# Shaping a nanobody against acyl-CoA thioester hydrolase

Our target is acyl-CoA thioester hydrolase: MTVIYHTPLSPDQQRAAGMPTPQPLAMADQVRFSDLDTNNHVNNTVYFEWFERLRIRYTQSLVERGLIDSPGPRVVIRSGSIRYLQEMLEREDYIVTCRCTSFRNTSYALAQEVWVGRELRATFECILVLLERDGSGRYPLPDRLKQYFEQTENARPEG

Our starting nanobody, numbered sequentially rather than by an antibody scheme, is: EVQLVESGGGLVQAGGSLRLSCAASGFTFEFYFMGWYRQAPGKQRVVVASIGGNGSTKYANSVKGRFTISRDNAKNTVYLQMNSLKPEDTAVYYCARSYDLLMRSVDSWGQGTQVTVSS

Modelled complex:
Amino acid sequence: MTVIYHTPLSPDQQRAAGMPTPQPLAMADQVRFSDLDTNNHVNNTVYFEWFERLRIRYTQSLVERGLIDSPGPRVVIRSGSIRYLQEMLEREDYIVTCRCTSFRNTSYALAQEVWVGRELRATFECILVLLERDGSGRYPLPDRLKQYFEQTENARPEG
Amino acid sequence: EVQLVESGGGLVQAGGSLRLSCAASGFTFEFYFMGWYRQAPGKQRVVVASIGGNGSTKYANSVKGRFTISRDNAKNTVYLQMNSLKPEDTAVYYCARSYDLLMRSVDSWGQGTQVTVSS
């Protein structure tokens, strides 16, 4: 099946590309020459750029679903942990994914992955927090966002 | 089970109007993007209009200004108001559920409703 770049993949498209479990958001791209370090492997810092671009799309999708207001809270990354499982090479087609795994009153956890065919190449687990735009503090997750995370993305409530 | 059931199709003269409805069940309707596709005889199915939970909309250029998509989350229903109909609007119209506003990740379809515009 022909890979379609830079647009969300349907569950069927994800399965056709080798994904074992379809994700709520997945997008395909290809490793570019400019992504490579002097050893001709993808530079470790580039993975963060791939993950960040997808999180921007993920957050925009939440706004478009009506789950977060716009203008509304600021969404900021609080922490994250990346694991590099296998190196990536020039011209490899890859899929980057994003799903919510858990949430609290003012924060939620995202799991992001990079796949080449059936091979998991990297993971990024991060915590995002909602903040009031005026700087006054944390912003509670709207109830409908919590419901969406739990019902549609199978995320765990944690407090 | 996800179900999308279209209604409101029929025969109408050019310049006329129709309103299509799509009743949705089996999922939390307000969480999804909804849209309308159409398939003219011998042609591929193409997107006509889409709407997000926040009311954001997109339209195909060929229907801008003539068609209006809307949704009623309390009734789990999406609508397509079609005005100033032309013979080239003749097609089977399908309701669709998607994970994105551009309707690139459709995962569910209705059975379709025929719209025929006579000159």
């Amino acid at each position: 099946m022909t890979v379609i770049y830079h647009t969300p993949l349907s569950p069927d498209q994800q399965r056709a590309a080798g994904m074992p479990t379809p994700q709520p958001l997945a997008m395909a791209d290809q490793v570019r020459f400019s992504d490579l370090d002097t050893n001709n492997h993808v530079n470790n810092t580039v993975y963060f750029e791939w993950f960040e671009r997808l999180r921007i799309r993920y957050t925009q999708s939440l706004v478009e679903r009506g789950l977060i207001d716009s203008p509304g809270p600021r969404v900021v990354i609080r922490s994250g942990s990346i694991r590099y499982l296998q190196e990536m090479l020039e011209r490899e087609d890859y899929i980057v994914t994003c799903r919510c795994t858990s949430f609290r009153n003012t924060s939620y956890a995202l799991a992001q992955e990079v796949w080449v065919g059936r091979e998991l190449r990297a993971t990024f687990e991060c915590i995002l927090v909602l903040l009031e735009r005026d700087g006054s503090g944390r912003y509670p997750l709207p109830d409908r966002l919590k419901q969406y995370f739990e019902q549609t993305e199978n995320a765990r409530p944690e407090g | 089970e996800v179900q999308l059931v279209e209604s409101g199709g029929g025969l109408v003269q050019a310049g006329g109007s129709l309103r299509l409805s799509c009743a949705a069940s089996g999922f939390t309707f307000e969480f999804y993007f909804m849209g309308w596709y159409r398939q003219a005889p011998g042609k591929q199915r193409v997107v006509v209009a889409s709407i997000g939970g926040n009311g954001s909309t997109k339209y195909a250029n060929s229907v801008k200004g003539r068609f209006t998509i809307s949704r009623d989350n309390a009734k789990n229903t999406v609508y397509l108001q079609m005005n100033s109909l032309k013979p080239e609007d003749t097609a089977v119209y399908y309701c669709a559920r998607s994970y994105d506003l551009l309707m690139r990740s459709v995962d569910s379809w209705g059975q379709g409703t025929q719209v025929t515009v006579s000159s």

Every structure and binding outcome we discuss is computed, not measured.

## 1. L101K

We begin in the nanobody's CDR3 loop, where L101 rests against the target's E64, and change it to lysine. This design is predicted to bind far worse than its parent, the starting sequence, which we keep.

You might expect lysine to pair with glutamate, but the complex cannot be modelled reliably, so we have no contacts to read. Perhaps this spot needs a nonpolar side chain.

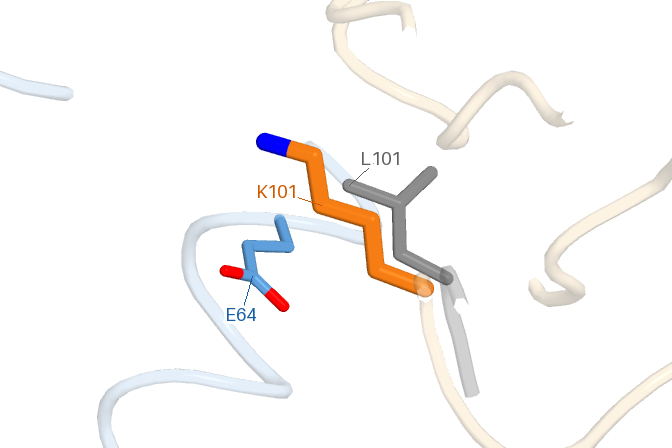
L101K beside target E64, with the old side chain gray, the new one orange and the target blue. Each close-up shows one of several predicted models, with close polar atoms joined by dashes; some don't hold up in repeat predictions, and the text doesn't count them.

## 2. R104G

Further along CDR3, R104 only grazes the target's T7, P8 and Q13. What happens with glycine, which has no side chain? The design outperforms the parent in silico by a wide margin, and we carry R104G forward.

G104 lies lightly along the same target residues, plus L9 and S10. Meanwhile, nanobody Y99 stops packing on target P11, and nanobody S105 on target S10. The gain may come from removing bulk and letting the backbone settle against this target loop.

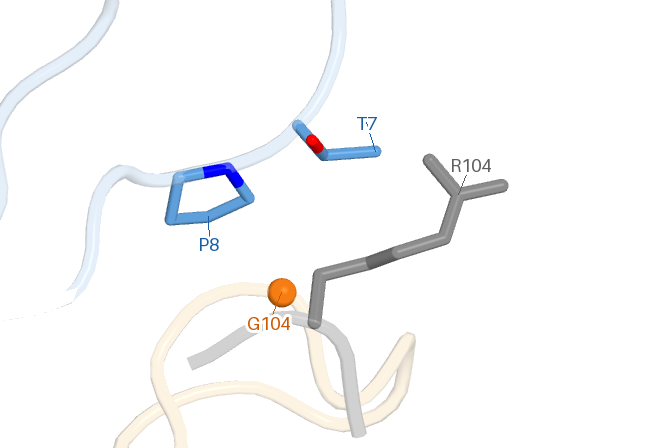
R104G, shown with the target's T7 and P8.

## 3. L102W

On this new parent, we replace CDR3's L102, which brushes target R57, with tryptophan. The design scores below the parent, so leucine stays.

The large ring makes only glancing contact with target T7 and R57, although nanobody Y99 regains target P11. It seems we have added bulk with nowhere to bury it.

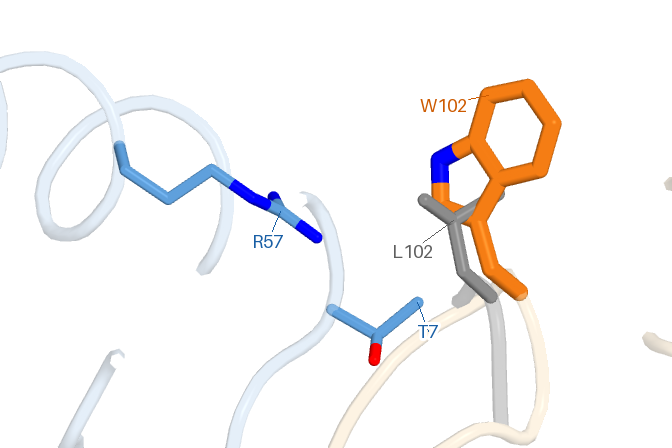
L102W near the target's T7 and R57.

## 4. D100Y

D100, also in CDR3, sits against target P8, and here it becomes tyrosine. The change is predicted to destabilize the complex greatly, and we drop it.

Y100 keeps target P8 and reaches L25 and S61 as well, while nanobody D107 comes off target P11. Making room for the ring may shift the loop, or the aspartate's charge may matter. Notice that touching more of the target does not guarantee a better design.

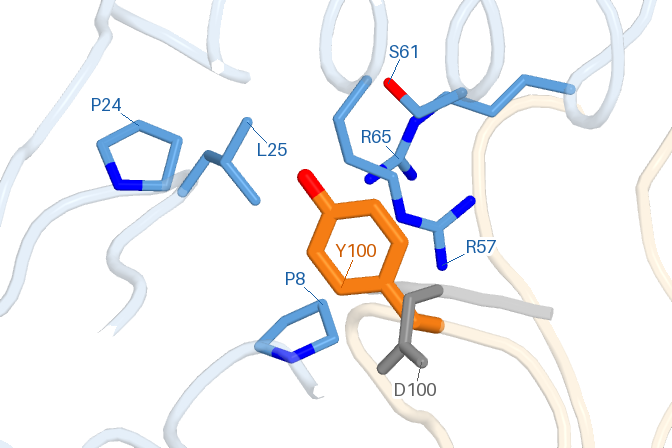
D100Y among target residues P8, P24, L25, R57, S61 and R65.

## 5. F31W

Now we turn to CDR1. F31 nestles against target L67, Q147 and Y148, and its backbone hydrogen-bonds to target R65. With tryptophan in its place, the design scores far below the parent.

W31 retains all of these contacts and adds target Q151, but nanobody T28 loses its hydrogen bond to that same glutamine. A plausible reading is that the larger ring crowds a site that phenylalanine already fills. We keep F31.

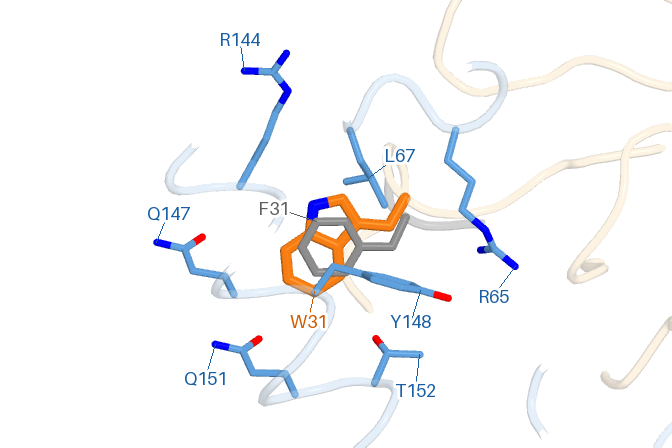
F31W with target residues including R65, L67, Q147, Y148 and Q151.

## 6. L101N

Back in CDR3, we exchange L101, the leucine lying against target E64, for asparagine. Predicted binding is much worse, and the parent stands.

The new contacts look attractive: N101 hydrogen-bonds to target E64, and nanobody D100 gains a salt bridge with target R57. But polar groups must shed water to make such bonds, and these probably fail to repay the lost packing. That would fit the lysine result too.

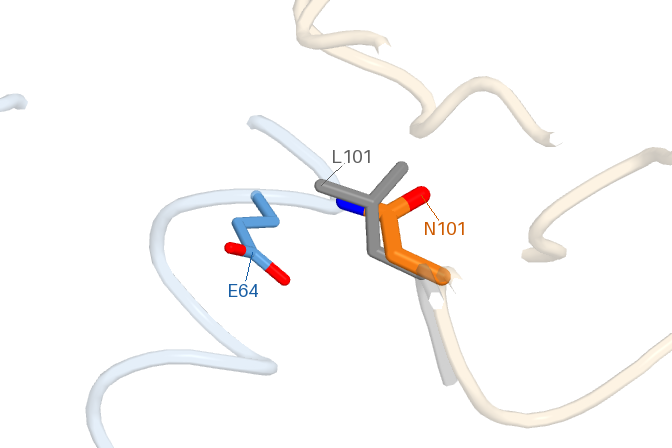
L101N next to the target's E64.

## 7. G52V

In CDR2, G52 makes faint contact with target E64. We give it a valine side chain, and the design underperforms badly in silico, so glycine remains.

No dependable model of the complex emerges, which leaves us to infer the cause. In the starting design, the neighbouring G53 and N54 hydrogen-bond to target E64 backbone to backbone, and a branched side chain could obstruct so close an approach.

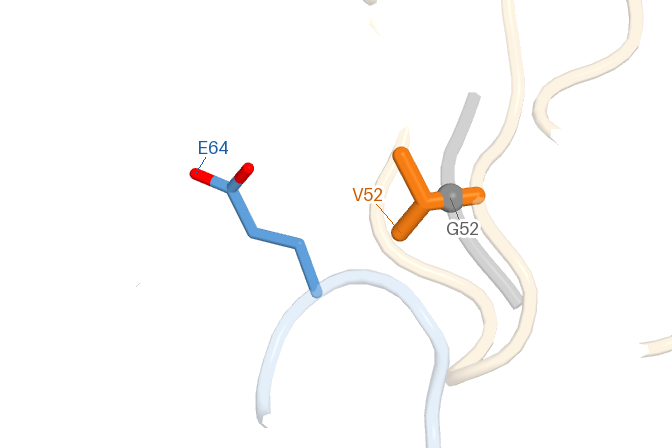
G52V, drawn with target E64.

## 8. Y99D

In the parent, CDR3's Y99 holds target R65 through a backbone hydrogen bond. This design puts aspartate there. It is predicted to bind worse, and we set it aside.

D99 keeps the backbone bond and adds a salt bridge to R65. Elsewhere, nanobody S105 regains target S10, while nanobody D107 loses target P11. Apparently, pairing charges does not make up for removing the aromatic ring.

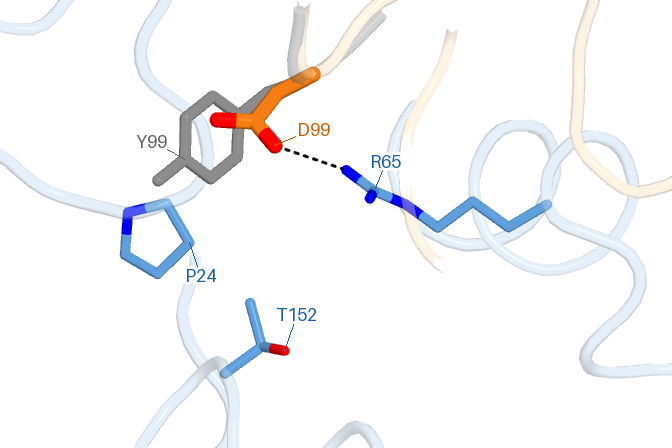
Y99D with the target's P24, R65 and T152.

## 9. L102F

We return to CDR3's L102 and its slight contact with target R57, this time trying phenylalanine. The design underperforms the parent in silico and is not kept.

F102 still only skims R57. Nanobody Y99 and S105 pick up target P11 and S10 respectively, but nanobody D107 lets go of P11. Like tryptophan, this ring seems to rearrange the loop without finding a surface of its own.

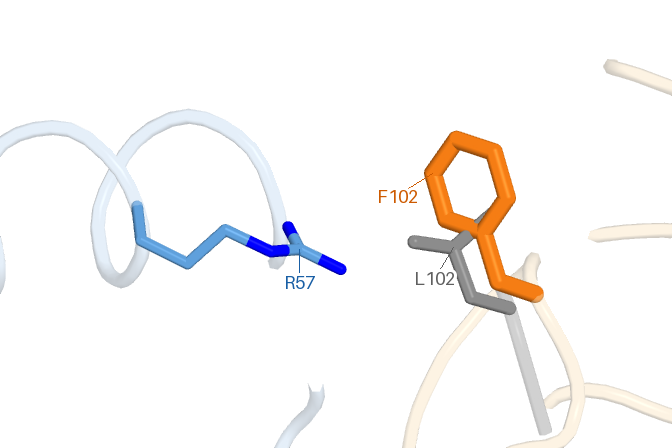
L102F alongside target R57.

## 10. D107L

What about D107 itself? This CDR3 aspartate leans on target P11, and we change it to leucine. The design falls far below the parent in the predictions, so aspartate stays.

L107 still packs against P11, and nanobody S105 gains target S10, so the contacts do not explain the loss. Aspartate might support the loop's shape, or simply suit a partly exposed position.

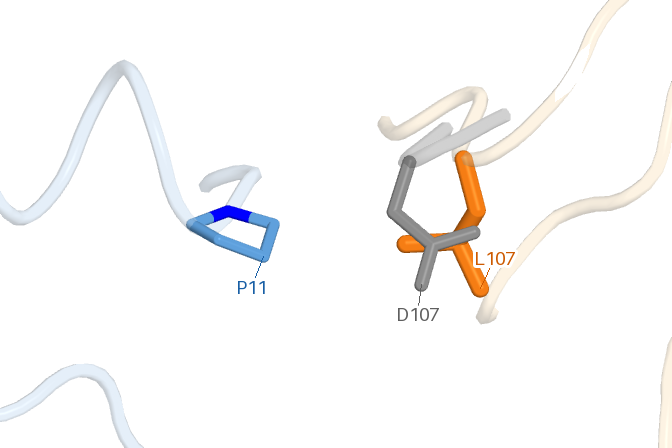
D107L beside the target's P11.

## 11. Y32W

Y32, in CDR1, is just within reach of target R65 and T152. Changing it to tryptophan is predicted to destabilize the complex, and we stay with the parent.

W32 now packs against target T152. Nanobody F33 gains target S61, and nanobody S105 hydrogen-bonds to the backbone of target L9. Against that, nanobody D107 loses target P11. This loss may contribute, but such mixed contacts offer no clear explanation.

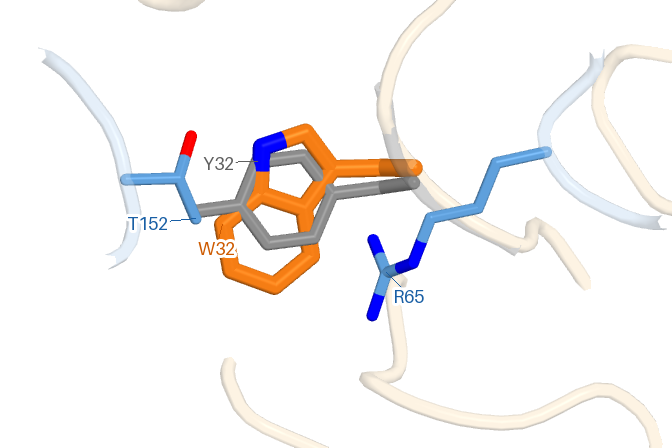
Y32W near target R65 and T152.

## 12. G104L

The parent's G104, in CDR3, skirts target residues T7 through S10, along with Q13. We make it leucine. The design is predicted to bind far worse, so we keep glycine.

L104 presses on target T7, and nanobody Y99 and S105 recover their packing on target P11 and S10. Those are the very contacts that vanished with R104G. Leucine and arginine differ chemically, so their shared bulk probably holds the loop in a less favorable arrangement.

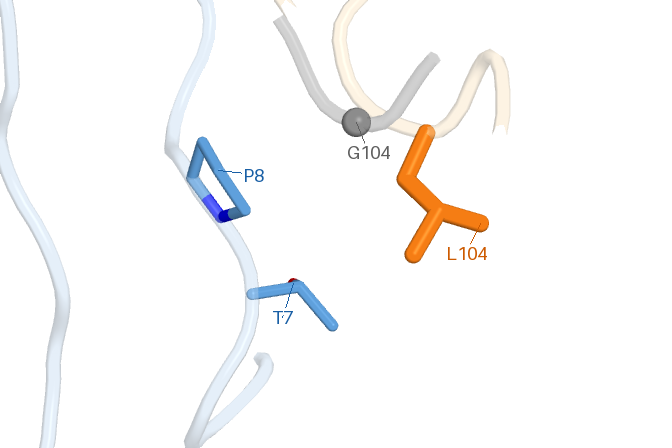
G104L with target residues T7 and P8.

## 13. Y99W

We revisit CDR3's Y99, whose backbone bonds to target R65, and substitute tryptophan. The change is predicted to stabilize the complex greatly, and this design becomes the parent.

W99 preserves the backbone bond and packs against target P24 and T152, while nanobody S105 gains a hydrogen bond to the backbone of target L9. The broader ring appears to bridge a target loop and helix in a way that neither tyrosine nor aspartate does.

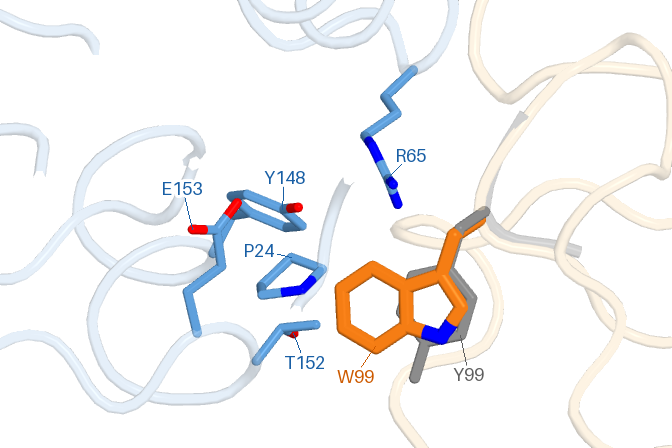
Y99W among the target's P24, R65, Y148, T152 and E153.

## 14. F31N

With G104 and W99 in place, we change F31, the CDR1 ring against target L67, Q147 and Y148, to asparagine. The design scores below the parent, and phenylalanine stays.

N31 keeps the backbone bond to target R65 and the packing on Y148, and it adds a hydrogen bond to target T152. However, it gives up L67 and Q147, and the new bond probably cannot cover that loss.

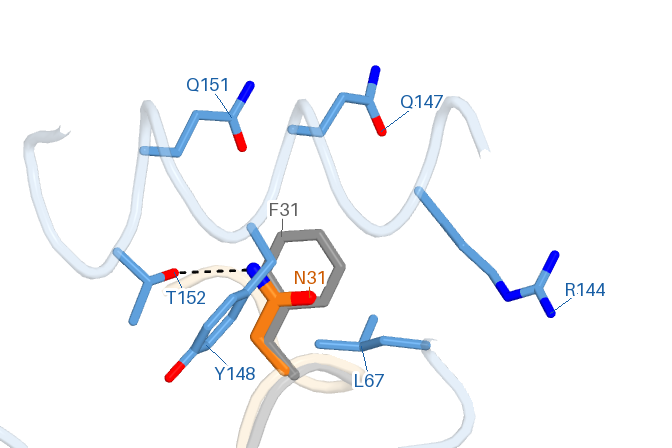
F31N with target residues including L67, Q147, Y148 and T152.

## 15. F31M

Suppose the same F31, with its contacts to target L67, Q147 and Y148, becomes methionine, which is nonpolar and flexible. This design underperforms the parent by a large margin in silico, and we discard it.

M31 holds on to target R65, Q147 and Y148 but loses L67. The contacts do not tell us why it fares worse than asparagine. Together, the variants suggest that phenylalanine's particular shape matters more than nonpolar character alone.

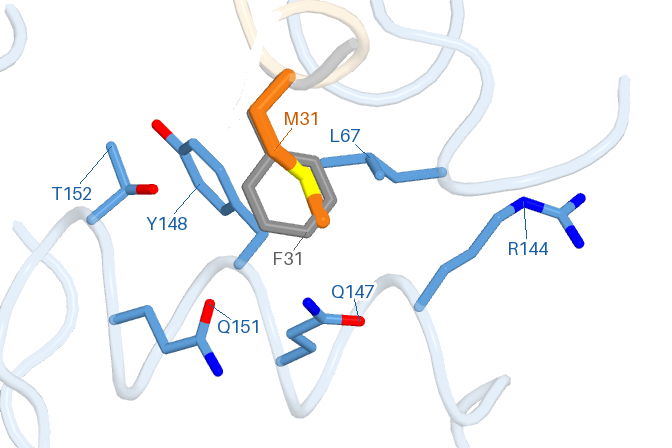
F31M amid target L67, R144, Q147, Y148, Q151 and T152.

## 16. L101I

Here CDR3's L101, which packs against target E64, becomes its isomer isoleucine. Predicted binding is essentially unchanged, and the parent keeps its place.

I101 rests on E64 just as leucine does. Set beside lysine and asparagine, this suggests that the position needs a medium-sized nonpolar side chain, perhaps to lie along the glutamate's carbon stem, and that the branching matters little.

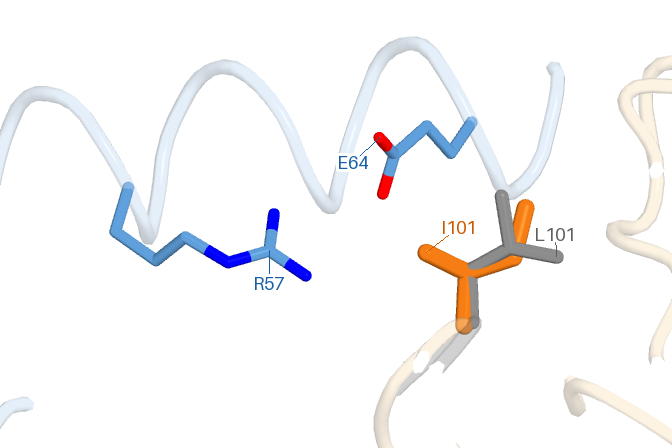
L101I with the target's R57 and E64.

## 17. W99K

CDR3's W99 spans target P24 and T152, with its backbone bonded to target R65. We replace it with lysine. The design is predicted to bind much worse, so tryptophan remains.

K99 keeps only the backbone bond, and nanobody D107 slips off target P11. Losing the broad ring is the likely cause, and a positive charge near R65 may add to the cost.

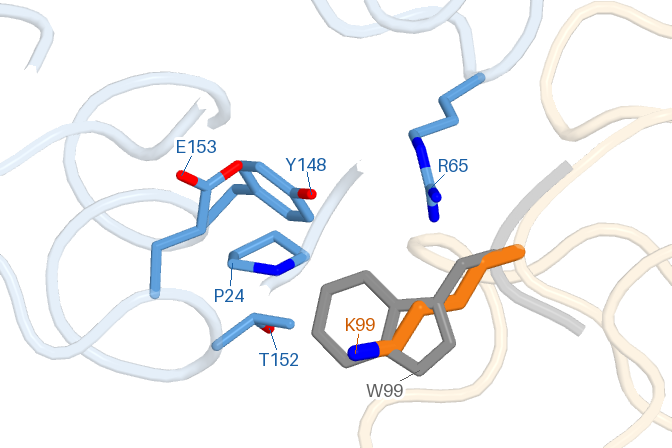
W99K, shown with target P24, R65, Y148, T152 and E153.

## What this target wants from a binder

Our best design comes from design 13, carries R104G and Y99W, and is predicted to bind far better than the start. Its sequence is: EVQLVESGGGLVQAGGSLRLSCAASGFTFEFYFMGWYRQAPGKQRVVVASIGGNGSTKYANSVKGRFTISRDNAKNTVYLQMNSLKPEDTAVYYCARSWDLLMGSVDSWGQGTQVTVSS

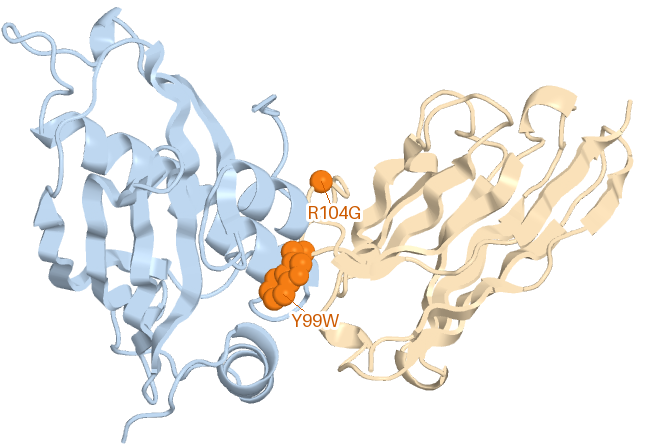
The whole final complex, with the target pale blue, the nanobody pale orange and the changes R104G and Y99W as orange spheres.

So what do the predictions favor? The final interface is modelled with confidence, and it centers on the target's E64 and R65. Nanobody G53 and N54 bond to the backbone of E64, the backbones of nanobody F31 and W99 bond to R65, and nanobody F33 packs against both.

Around that center, the predictions favor nanobody side chains that fit closely. Position 31 does best with phenylalanine, against target L67, Q147 and Y148. Position 99 does best with tryptophan, across target P24 and T152. Position 101 accepts leucine or isoleucine against target E64.

They also favor glycine where the chains run close, at nanobody positions 52 and 104. In the final model, G104 bonds backbone to backbone with target S10, and the adjacent S105 bonds to the backbone of target L9. Nanobody D100 and D107, on target P8 and P11, are worth keeping, though each faces only one alternative here.

Finally, the predictions argue against extra bulk at nanobody positions 31, 32, 100 and 102, and against trading packing at 31, 99 or 101 for a hydrogen bond or a charge. On this target, they reward a side chain's fit more than the mere addition of contacts.